Shaping a nanobody against 8-oxo-dGTP diphosphatase

The target, 8-oxo-dGTP diphosphatase from Alphaproteobacteria: MKNIIVAAGVLINENGDLLITERPPGKNMSGFWEFPGGKLEGSETPELALVRELKEELEIIVLTTYLKPLTFITHEYPQFNLLMLVYILRKWEGNPVSAEKQKLAWVSKERLQEYDMLPADKPIISILTTQNFNPKY

The starting nanobody: QVQLVESGGGLVQAGGSLRLSCVVSGSVGEVIYYGWYRQAPGKQRELVAAISDEGDTTYVDSVKGRFTISKDNAKKTVYLQMNSLKPEDTADYFCNLVYIRRRIREVWGQGTQVTVSS

Predicted complex (target, then binder):
Amino acid sequence: MKNIIVAAGVLINENGDLLITERPPGKNMSGFWEFPGGKLEGSETPELALVRELKEELEIIVLTTYLKPLTFITHEYPQFNLLMLVYILRKWEGNPVSAEKQKLAWVSKERLQEYDMLPADKPIISILTTQNFNPKY
Amino acid sequence: QVQLVESGGGLVQAGGSLRLSCVVSGSVGEVIYYGWYRQAPGKQRELVAAISDEGDTTYVDSVKGRFTISKDNAKKTVYLQMNSLKPEDTADYFCNLVYIRRRIREVWGQGTQVTVSS
Repeated sequence: MKNIIVAAGVLINENGDLLITERPPGKNMSGFWEFPGGKLEGSETPELALVRELKEELEIIVLTTYLKPLTFITHEYPQFNLLMLVYILRKWEGNPVSAEKQKLAWVSKERLQEYDMLPADKPIISILTTQNFNPKY
Repeated sequence: QVQLVESGGGLVQAGGSLRLSCVVSGSVGEVIYYGWYRQAPGKQRELVAAISDEGDTTYVDSVKGRFTISKDNAKKTVYLQMNSLKPEDTADYFCNLVYIRRRIREVWGQGTQVTVSS
């Protein structure tokens, strides 16, 4: 059984809103929202993987020093285990744009539960809403 | 876009056999595994069998020795051969694909009904 490691980023803007993205659904599929990020490749650290993913998905430039560890999520699937390393960041160069035709939304933490999030991302919402993060810092 | 379409369900007498098929269409990233799940009325959906991209299989204990999951990469099709069927196998059967495209992705078919009469 293999282990798959994913890095994800919670981007917080000046209004305290969080960036989530949605891939368009197929003809018989619902779209889910997610925090941007992706699988570690090669010998990447999680921070370097997240920097790469943010450049590729959103066309922003992020230094690893902008990333603050938030939490990690583990999840067991029938054929593999997921480890998701979650970072928070309030600084980046450029403006996030949809580089891969995904939808983007800036959403307050209080409204995140209105979105159909990927199952693995749902614990992140709980952490953000119960740990008293001040998004305007 | 990725789609899964199941077929092969129906009514069968106890002790009989059915072969379910699940055709995968669309462009997928790195496939991790395919699965067959089932859901009986009033019950939660449960894993029946899974097959990894490398061919490793997993079965729930209640179907071991009776059901076989397999795949045909050329036809982009996943099969569930169900032998020695019992009334408790009656359920909606769903095909599932889990793959990587940046994040973990999961897609489900619409399901096919299997009814095993006593």

Numbering runs sequentially along each chain, without an antibody scheme. On one side of the site, the target offers Ile4 and a stretch running Tyr77, Pro78, Gln79, Phe80, met largely by the binder's CDR1 and CDR2. On the other, the binder's CDR3 reaches an acidic region of target Glu34, Glu53, Glu56, Glu57, Glu100 and Asp121, with Arg23 and Lys39 nearby.

Structures and binding changes alike come from a prediction model, not from measurement. Each step mutates the working design, the best binder so far, and is compared with it.

1. Problem: Which way does predicted binding move with Tyr33 to Glu and Glu106 to Lys? Solution: Steeply downward, with no reliable pose. Tyr33 in CDR1 rests against target Pro78, Gln79 and Phe80, while Glu106 in CDR3 only grazes Tyr77. Replacing a well-packed ring with a charge is the likelier cause, though the mutations are not separated.

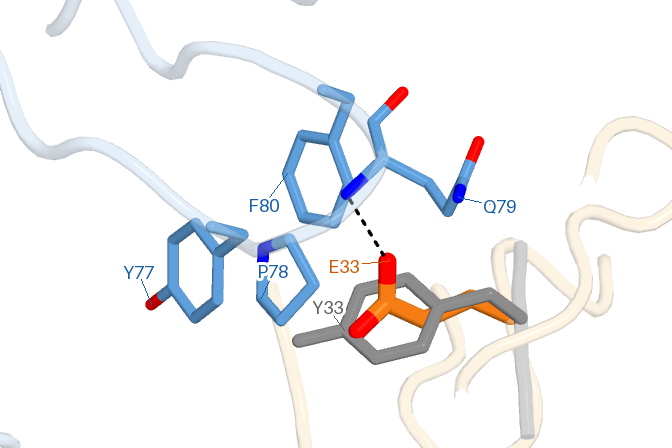
Tyr33 to Glu beside target Tyr77 to Phe80, with the old side chain gray, the new one orange and target residues blue. Dashes in these pictures mark polar contacts in a single prediction; the text goes by what most predictions agree on, which may be fewer bonds.

2. Problem: Is Ala50 to Ser favourable or unfavourable? Solution: Favourable, the model predicts. This CDR2 position goes from touching target Gln79 to hydrogen bonding with it, while binder Thr58 loses its own bond there. A small hydroxyl seems to suit this polar partner. Ser50 joins the working design.

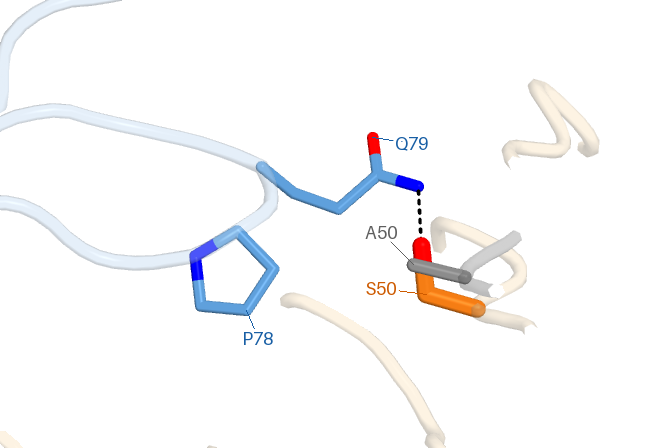
Ala50 to Ser beside target Pro78 and Gln79.

3. Problem: Does Arg102 to His improve recognition of the target? Solution: No; predicted recognition is about the same. In CDR3, arginine forms salt bridges with target Glu53, Glu56 and Glu100 but sits near positive Arg23 and Arg52. Histidine hydrogen bonds to Glu53 and Glu100 and keeps the backbone bond to Lys39. Lost attraction and relieved repulsion may cancel. Arg102 stays.

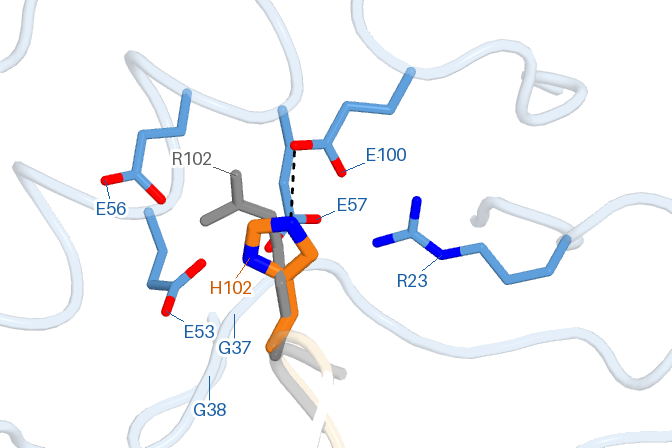
Arg102 to His among target Arg23, Glu53, Glu56, Glu57 and Glu100.

4. Problem: Does Glu30 to Asp do anything to binding at all? Solution: Not really; it is predicted to be neutral. The shorter CDR1 acid loses the salt bridge to target Lys39, which apparently contributes little. Glu30 stays.

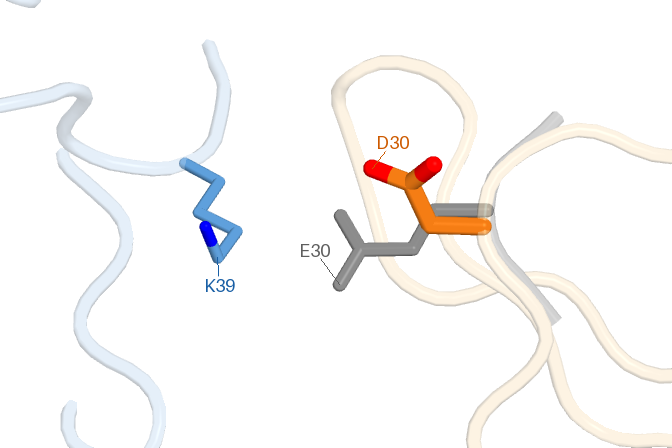
Glu30 to Asp near target Lys39.

5. Problem: What do Tyr33 to Glu and Ser50 to Gly do to binding? Solution: They greatly weaken predicted binding, leaving no trustworthy pose. Both the ring against target Pro78 to Phe80 and the hydroxyl bonded to Gln79 are removed. Glu33, shared with step 1, is the common suspect.

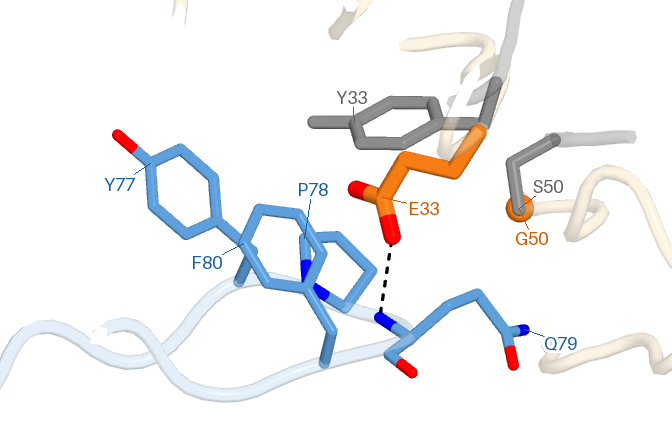
Tyr33 to Glu and Ser50 to Gly beside target Tyr77 to Phe80.

6. Problem: In which direction do Arg103 to Leu and Ile104 to Val shift binding? Solution: Far downward in the prediction, and the pose becomes uncertain. In CDR3, Arg103 pairs with target Asp121 and bonds to the Phe35 backbone; leucine's side chain can do neither. Valine offers less bulk where Ile104 meets Ile4, Tyr77, Phe80 and Leu82. Either loss could matter.

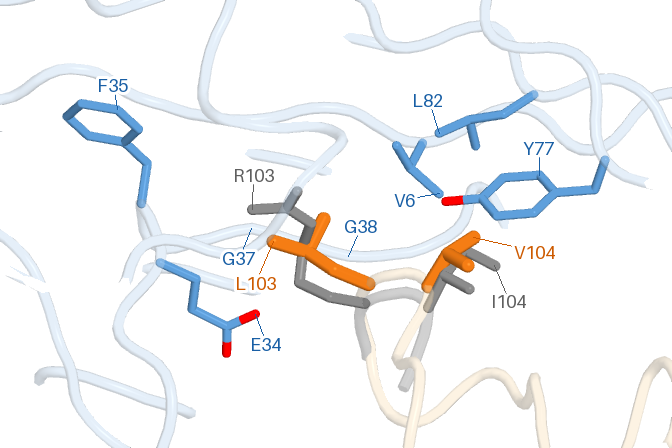
Arg103 to Leu and Ile104 to Val near target Glu34, Phe35, Tyr77 and Leu82.

7. Problem: Is Ile104 to Tyr favourable for binding? Solution: It is predicted to be strongly unfavourable. Tyrosine hydrogen bonds to target Tyr77 and the Ala120 backbone and reaches Leu118, but leaves Ile4 and Phe80. The new bonds apparently cannot replace the fit of a compact hydrophobic side chain.

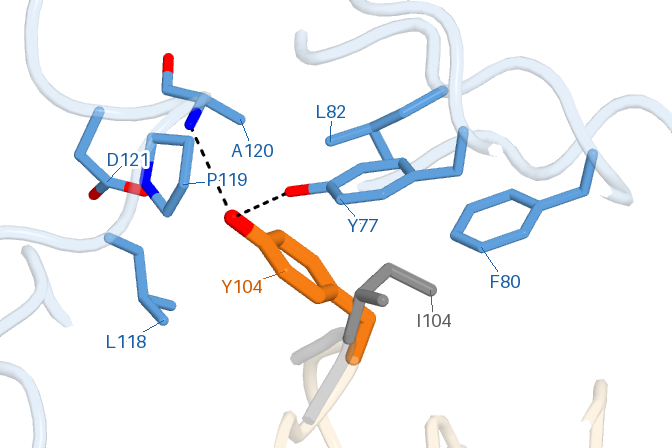
Ile104 to Tyr among target Tyr77, Phe80, Leu82, Leu118 and Ala120.

8. Problem: Do Ser50 to Ala and Asp56 to Ser improve recognition? Solution: No, predicted recognition worsens. Both CDR2 positions make backbone hydrogen bonds with target Gln79, and binder Thr58 regains its bond, but the Ser50 hydroxyl is gone. Undoing step 2 plausibly explains the decline, although Ser56 may contribute.

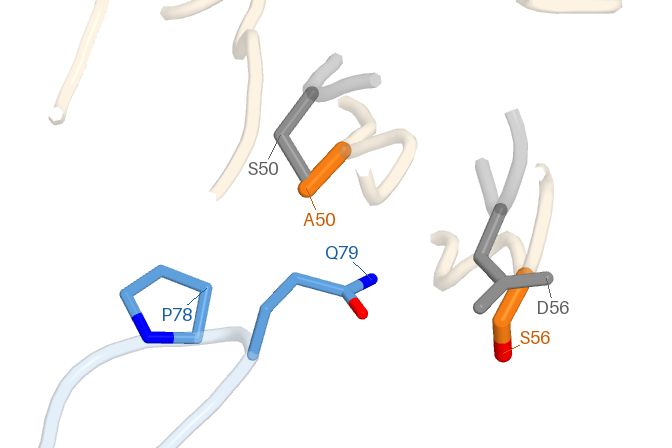
Ser50 to Ala and Asp56 to Ser beside target Pro78 and Gln79.

9. Problem: Do Ile32 to Glu and Arg103 to Lys affect binding at all? Solution: Yes, they weaken it sharply in the model. Glu32 in CDR1 gives up target Ile4 and pairs with Lys2, while binder Glu54 and Glu30 lose their salt bridges. Lys103 keeps the links to Asp121 and Phe35 but loses contact with Glu34. A charge beside hydrophobic Phe80, the missing guanidinium group, or both may be responsible.

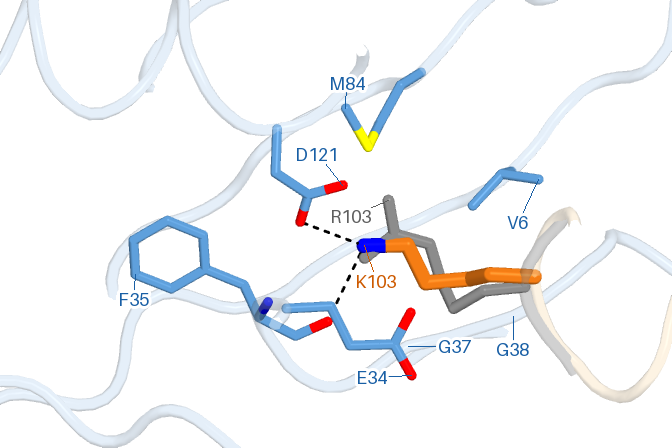
Arg103 to Lys near target Glu34, Phe35, Gly37 and Asp121.

10. Problem: What does Ile32 to Leu do to binding? Solution: Nothing notable; predicted binding holds steady. Leucine lies against target Ile4 and Phe80 as isoleucine does, so this patch seems to accept either shape. Ile32 stays.

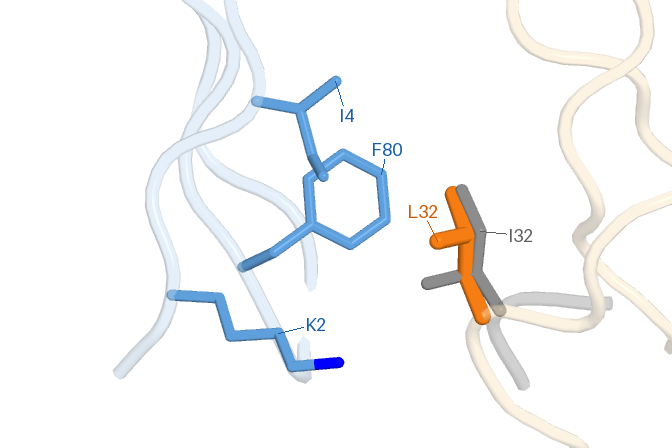
Ile32 to Leu near target Lys2, Ile4 and Phe80.

11. Problem: Which way does binding go with Tyr33 to Thr and Arg102 to His? Solution: Sharply downward, the model predicts, with no dependable pose. His102 alone is neutral in step 3, so suspicion falls on Thr33, probably too small to cover target Pro78 to Phe80.

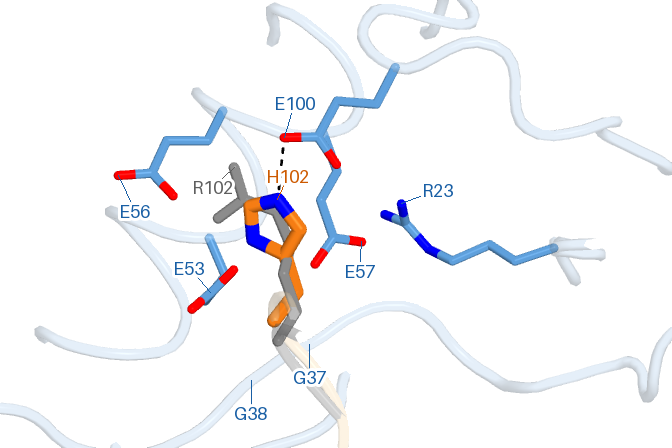
Arg102 to His among target Arg23, Glu53, Glu56, Glu57 and Glu100.

12. Problem: Are Arg103 to Lys and Arg105 to Lys favourable or unfavourable? Solution: Highly unfavourable, as modelled. The CDR3 salt bridges to target Asp121 and Glu34 survive, but position 103 no longer rests against Glu34, nor 105 against Arg23. Charge alone seems insufficient, and arginine's broad, flat tip may matter at one or both positions.

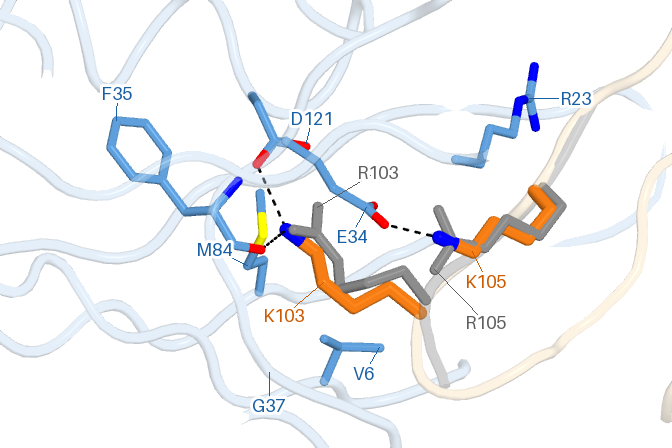
Arg103 to Lys and Arg105 to Lys near target Arg23, Glu34, Phe35 and Asp121.

13. Problem: Do Arg101 to Asn and Arg102 to His improve recognition? Solution: Yes, predicted recognition improves. His102 again trades salt bridges for hydrogen bonds to target Glu53 and Glu100, and now nestles against Arg23. Since histidine alone is neutral, Asn101 seems to help, perhaps jointly with it. The contacts do not show how, as neither residue at CDR3 position 101 steadily touches the target. Both mutations enter the working design.

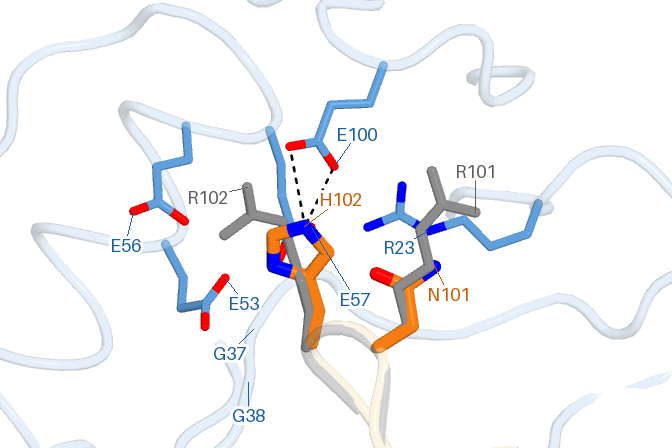
Arg101 to Asn and Arg102 to His near target Arg23, Glu53, Glu57 and Glu100.

14. Problem: Do Ile32 to Leu and Ile100 to Val do anything to binding? Solution: Yes, they strengthen predicted binding. Leu32 still meets target Ile4 and Phe80, and Val100 in CDR3 still meets Lys39. Binder Tyr33 gains contact with Tyr77, and Ser52 takes over packing against Gln79 from Ser50, suggesting that the loops settle differently. Leu32 is neutral earlier, but Val100 is never tested alone. Both are carried forward.

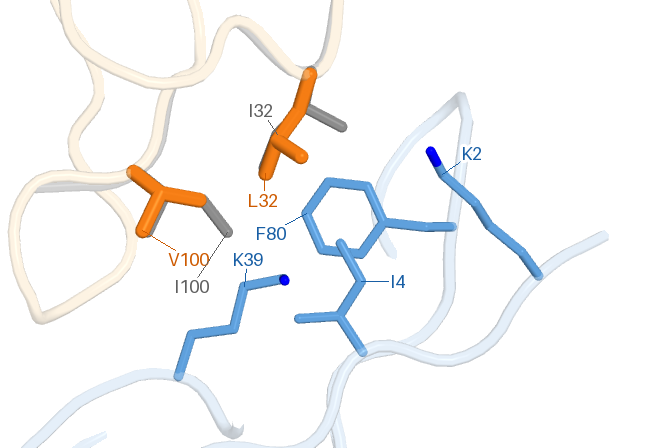
Ile32 to Leu and Ile100 to Val near target Ile4, Lys39 and Phe80.

15. Problem: What do Asp56 to Glu and Ile104 to Phe do to binding? Solution: They weaken predicted binding severely. Binder position 56 keeps its backbone bond to target Gln79. Phe104 adds contacts with Ile4, Val6 and Leu82, while binder Val98 loses Phe80. Together with step 7, this suggests that a ring at 104 disturbs the fit, though Glu56's share is unknown.

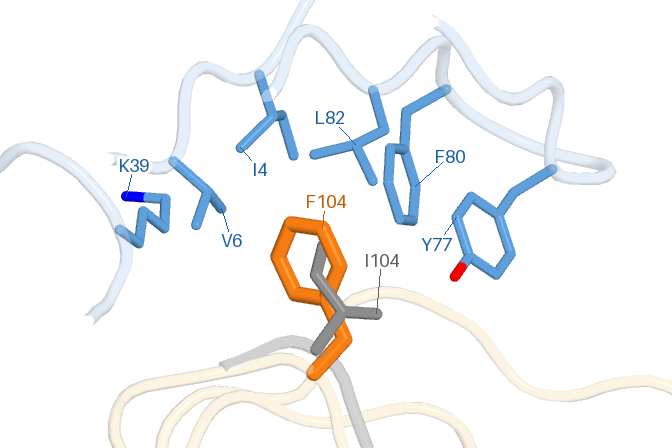
Ile104 to Phe among target Ile4, Val6, Tyr77, Phe80 and Leu82.

16. Problem: In which direction do Arg103 to Asn and Ile104 to Met move binding? Solution: Far downward, by prediction. Asn103 bonds to target Glu57 and the Gly37 backbone, abandoning Asp121 and Phe35, and binder His102 loses Glu53. Met104 retains Tyr77 and Phe80 and adds Leu82, so losing arginine's reach and charge looks the likelier cause.

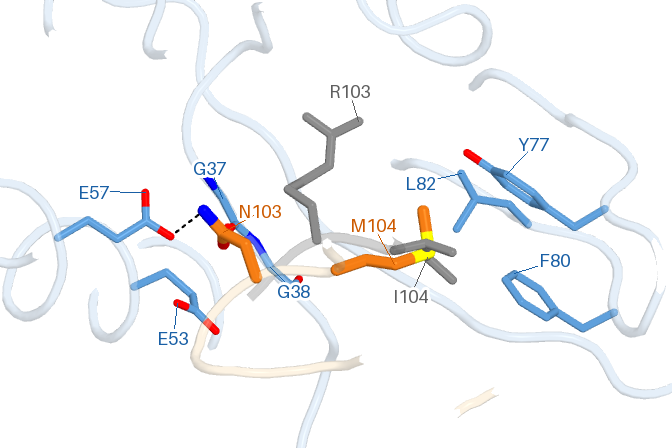
Arg103 to Asn and Ile104 to Met near target Gly37, Glu57, Tyr77 and Phe80.

17. Problem: Are Leu32 to Val and Ser52 to Pro favourable? Solution: No, they are predicted to be unfavourable. Val32 still touches target Ile4 and Phe80, and Pro52 in CDR2 still touches Gln79. However, binder Tyr33 loses Tyr77, Glu54 loses Lys2, and Asp56 loses Gln79. Proline may reshape CDR2, or the smaller valine may shift the packing.

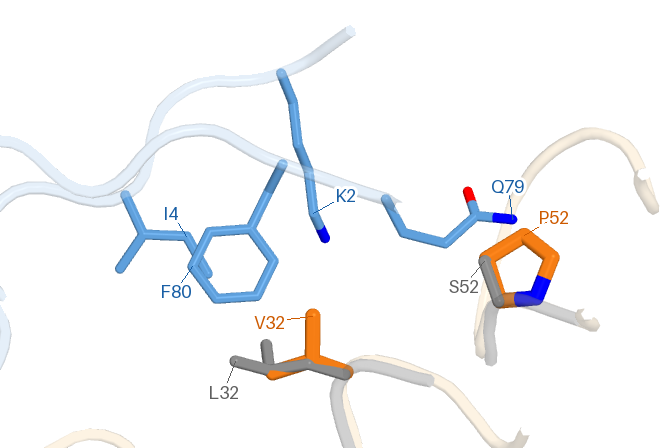
Leu32 to Val and Ser52 to Pro near target Lys2, Ile4, Gln79 and Phe80.

18. Problem: Do Asp56 to Pro and Arg105 to Pro improve recognition? Solution: No, predicted recognition worsens greatly. Pro56 keeps the backbone bond to target Gln79, but Pro105 loses Arg23 and the Glu34 salt bridge, and binder Ile104 slips off Tyr77 and Phe80. A distorted CDR3 is a plausible cause, although neither proline is tested alone.

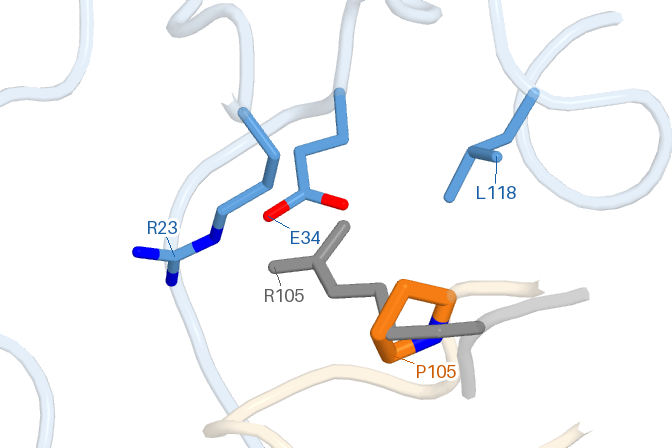
Arg105 to Pro near target Arg23, Glu34 and Leu118.

The best design is that of step 14, carrying Leu32, Ser50, Val100, Asn101 and His102. It has a confidently modelled interface and is predicted to bind far better than the start.

Its sequence: QVQLVESGGGLVQAGGSLRLSCVVSGSVGEVLYYGWYRQAPGKQRELVASISDEGDTTYVDSVKGRFTISKDNAKKTVYLQMNSLKPEDTADYFCNLVYVNHRIREVWGQGTQVTVSS

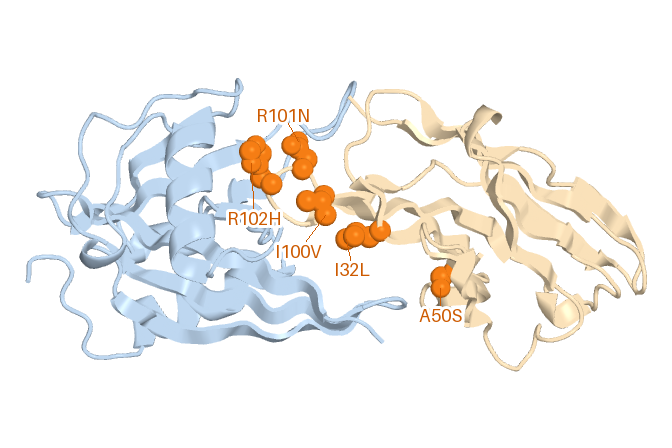
The final complex, with the target pale blue, the binder pale orange and the side chains that differ from the start as orange spheres.

What does this target want from a binder? Around target Ile4 and Tyr77 to Phe80, the predictions favour tyrosine at 33, leucine or isoleucine at 32, and isoleucine at 104, with serine at 50 bonding to Gln79. In the acidic region they favour arginine at 103, reaching Asp121 and the Phe35 backbone, and arginine at 105, pairing with Glu34. Position 102 accepts arginine or histidine as a hydrogen bond donor, and the best design combines histidine with Asn101 and Val100.

The predictions argue against acids at 32 or 33, rings at 104, replacing Tyr33, Arg103 or Arg105, and prolines in the contacting loops, although most of that evidence comes from paired mutations. Additional contacts are not enough in themselves: the designs predicted to bind best preserve the hydrophobic fit and both of those arginines.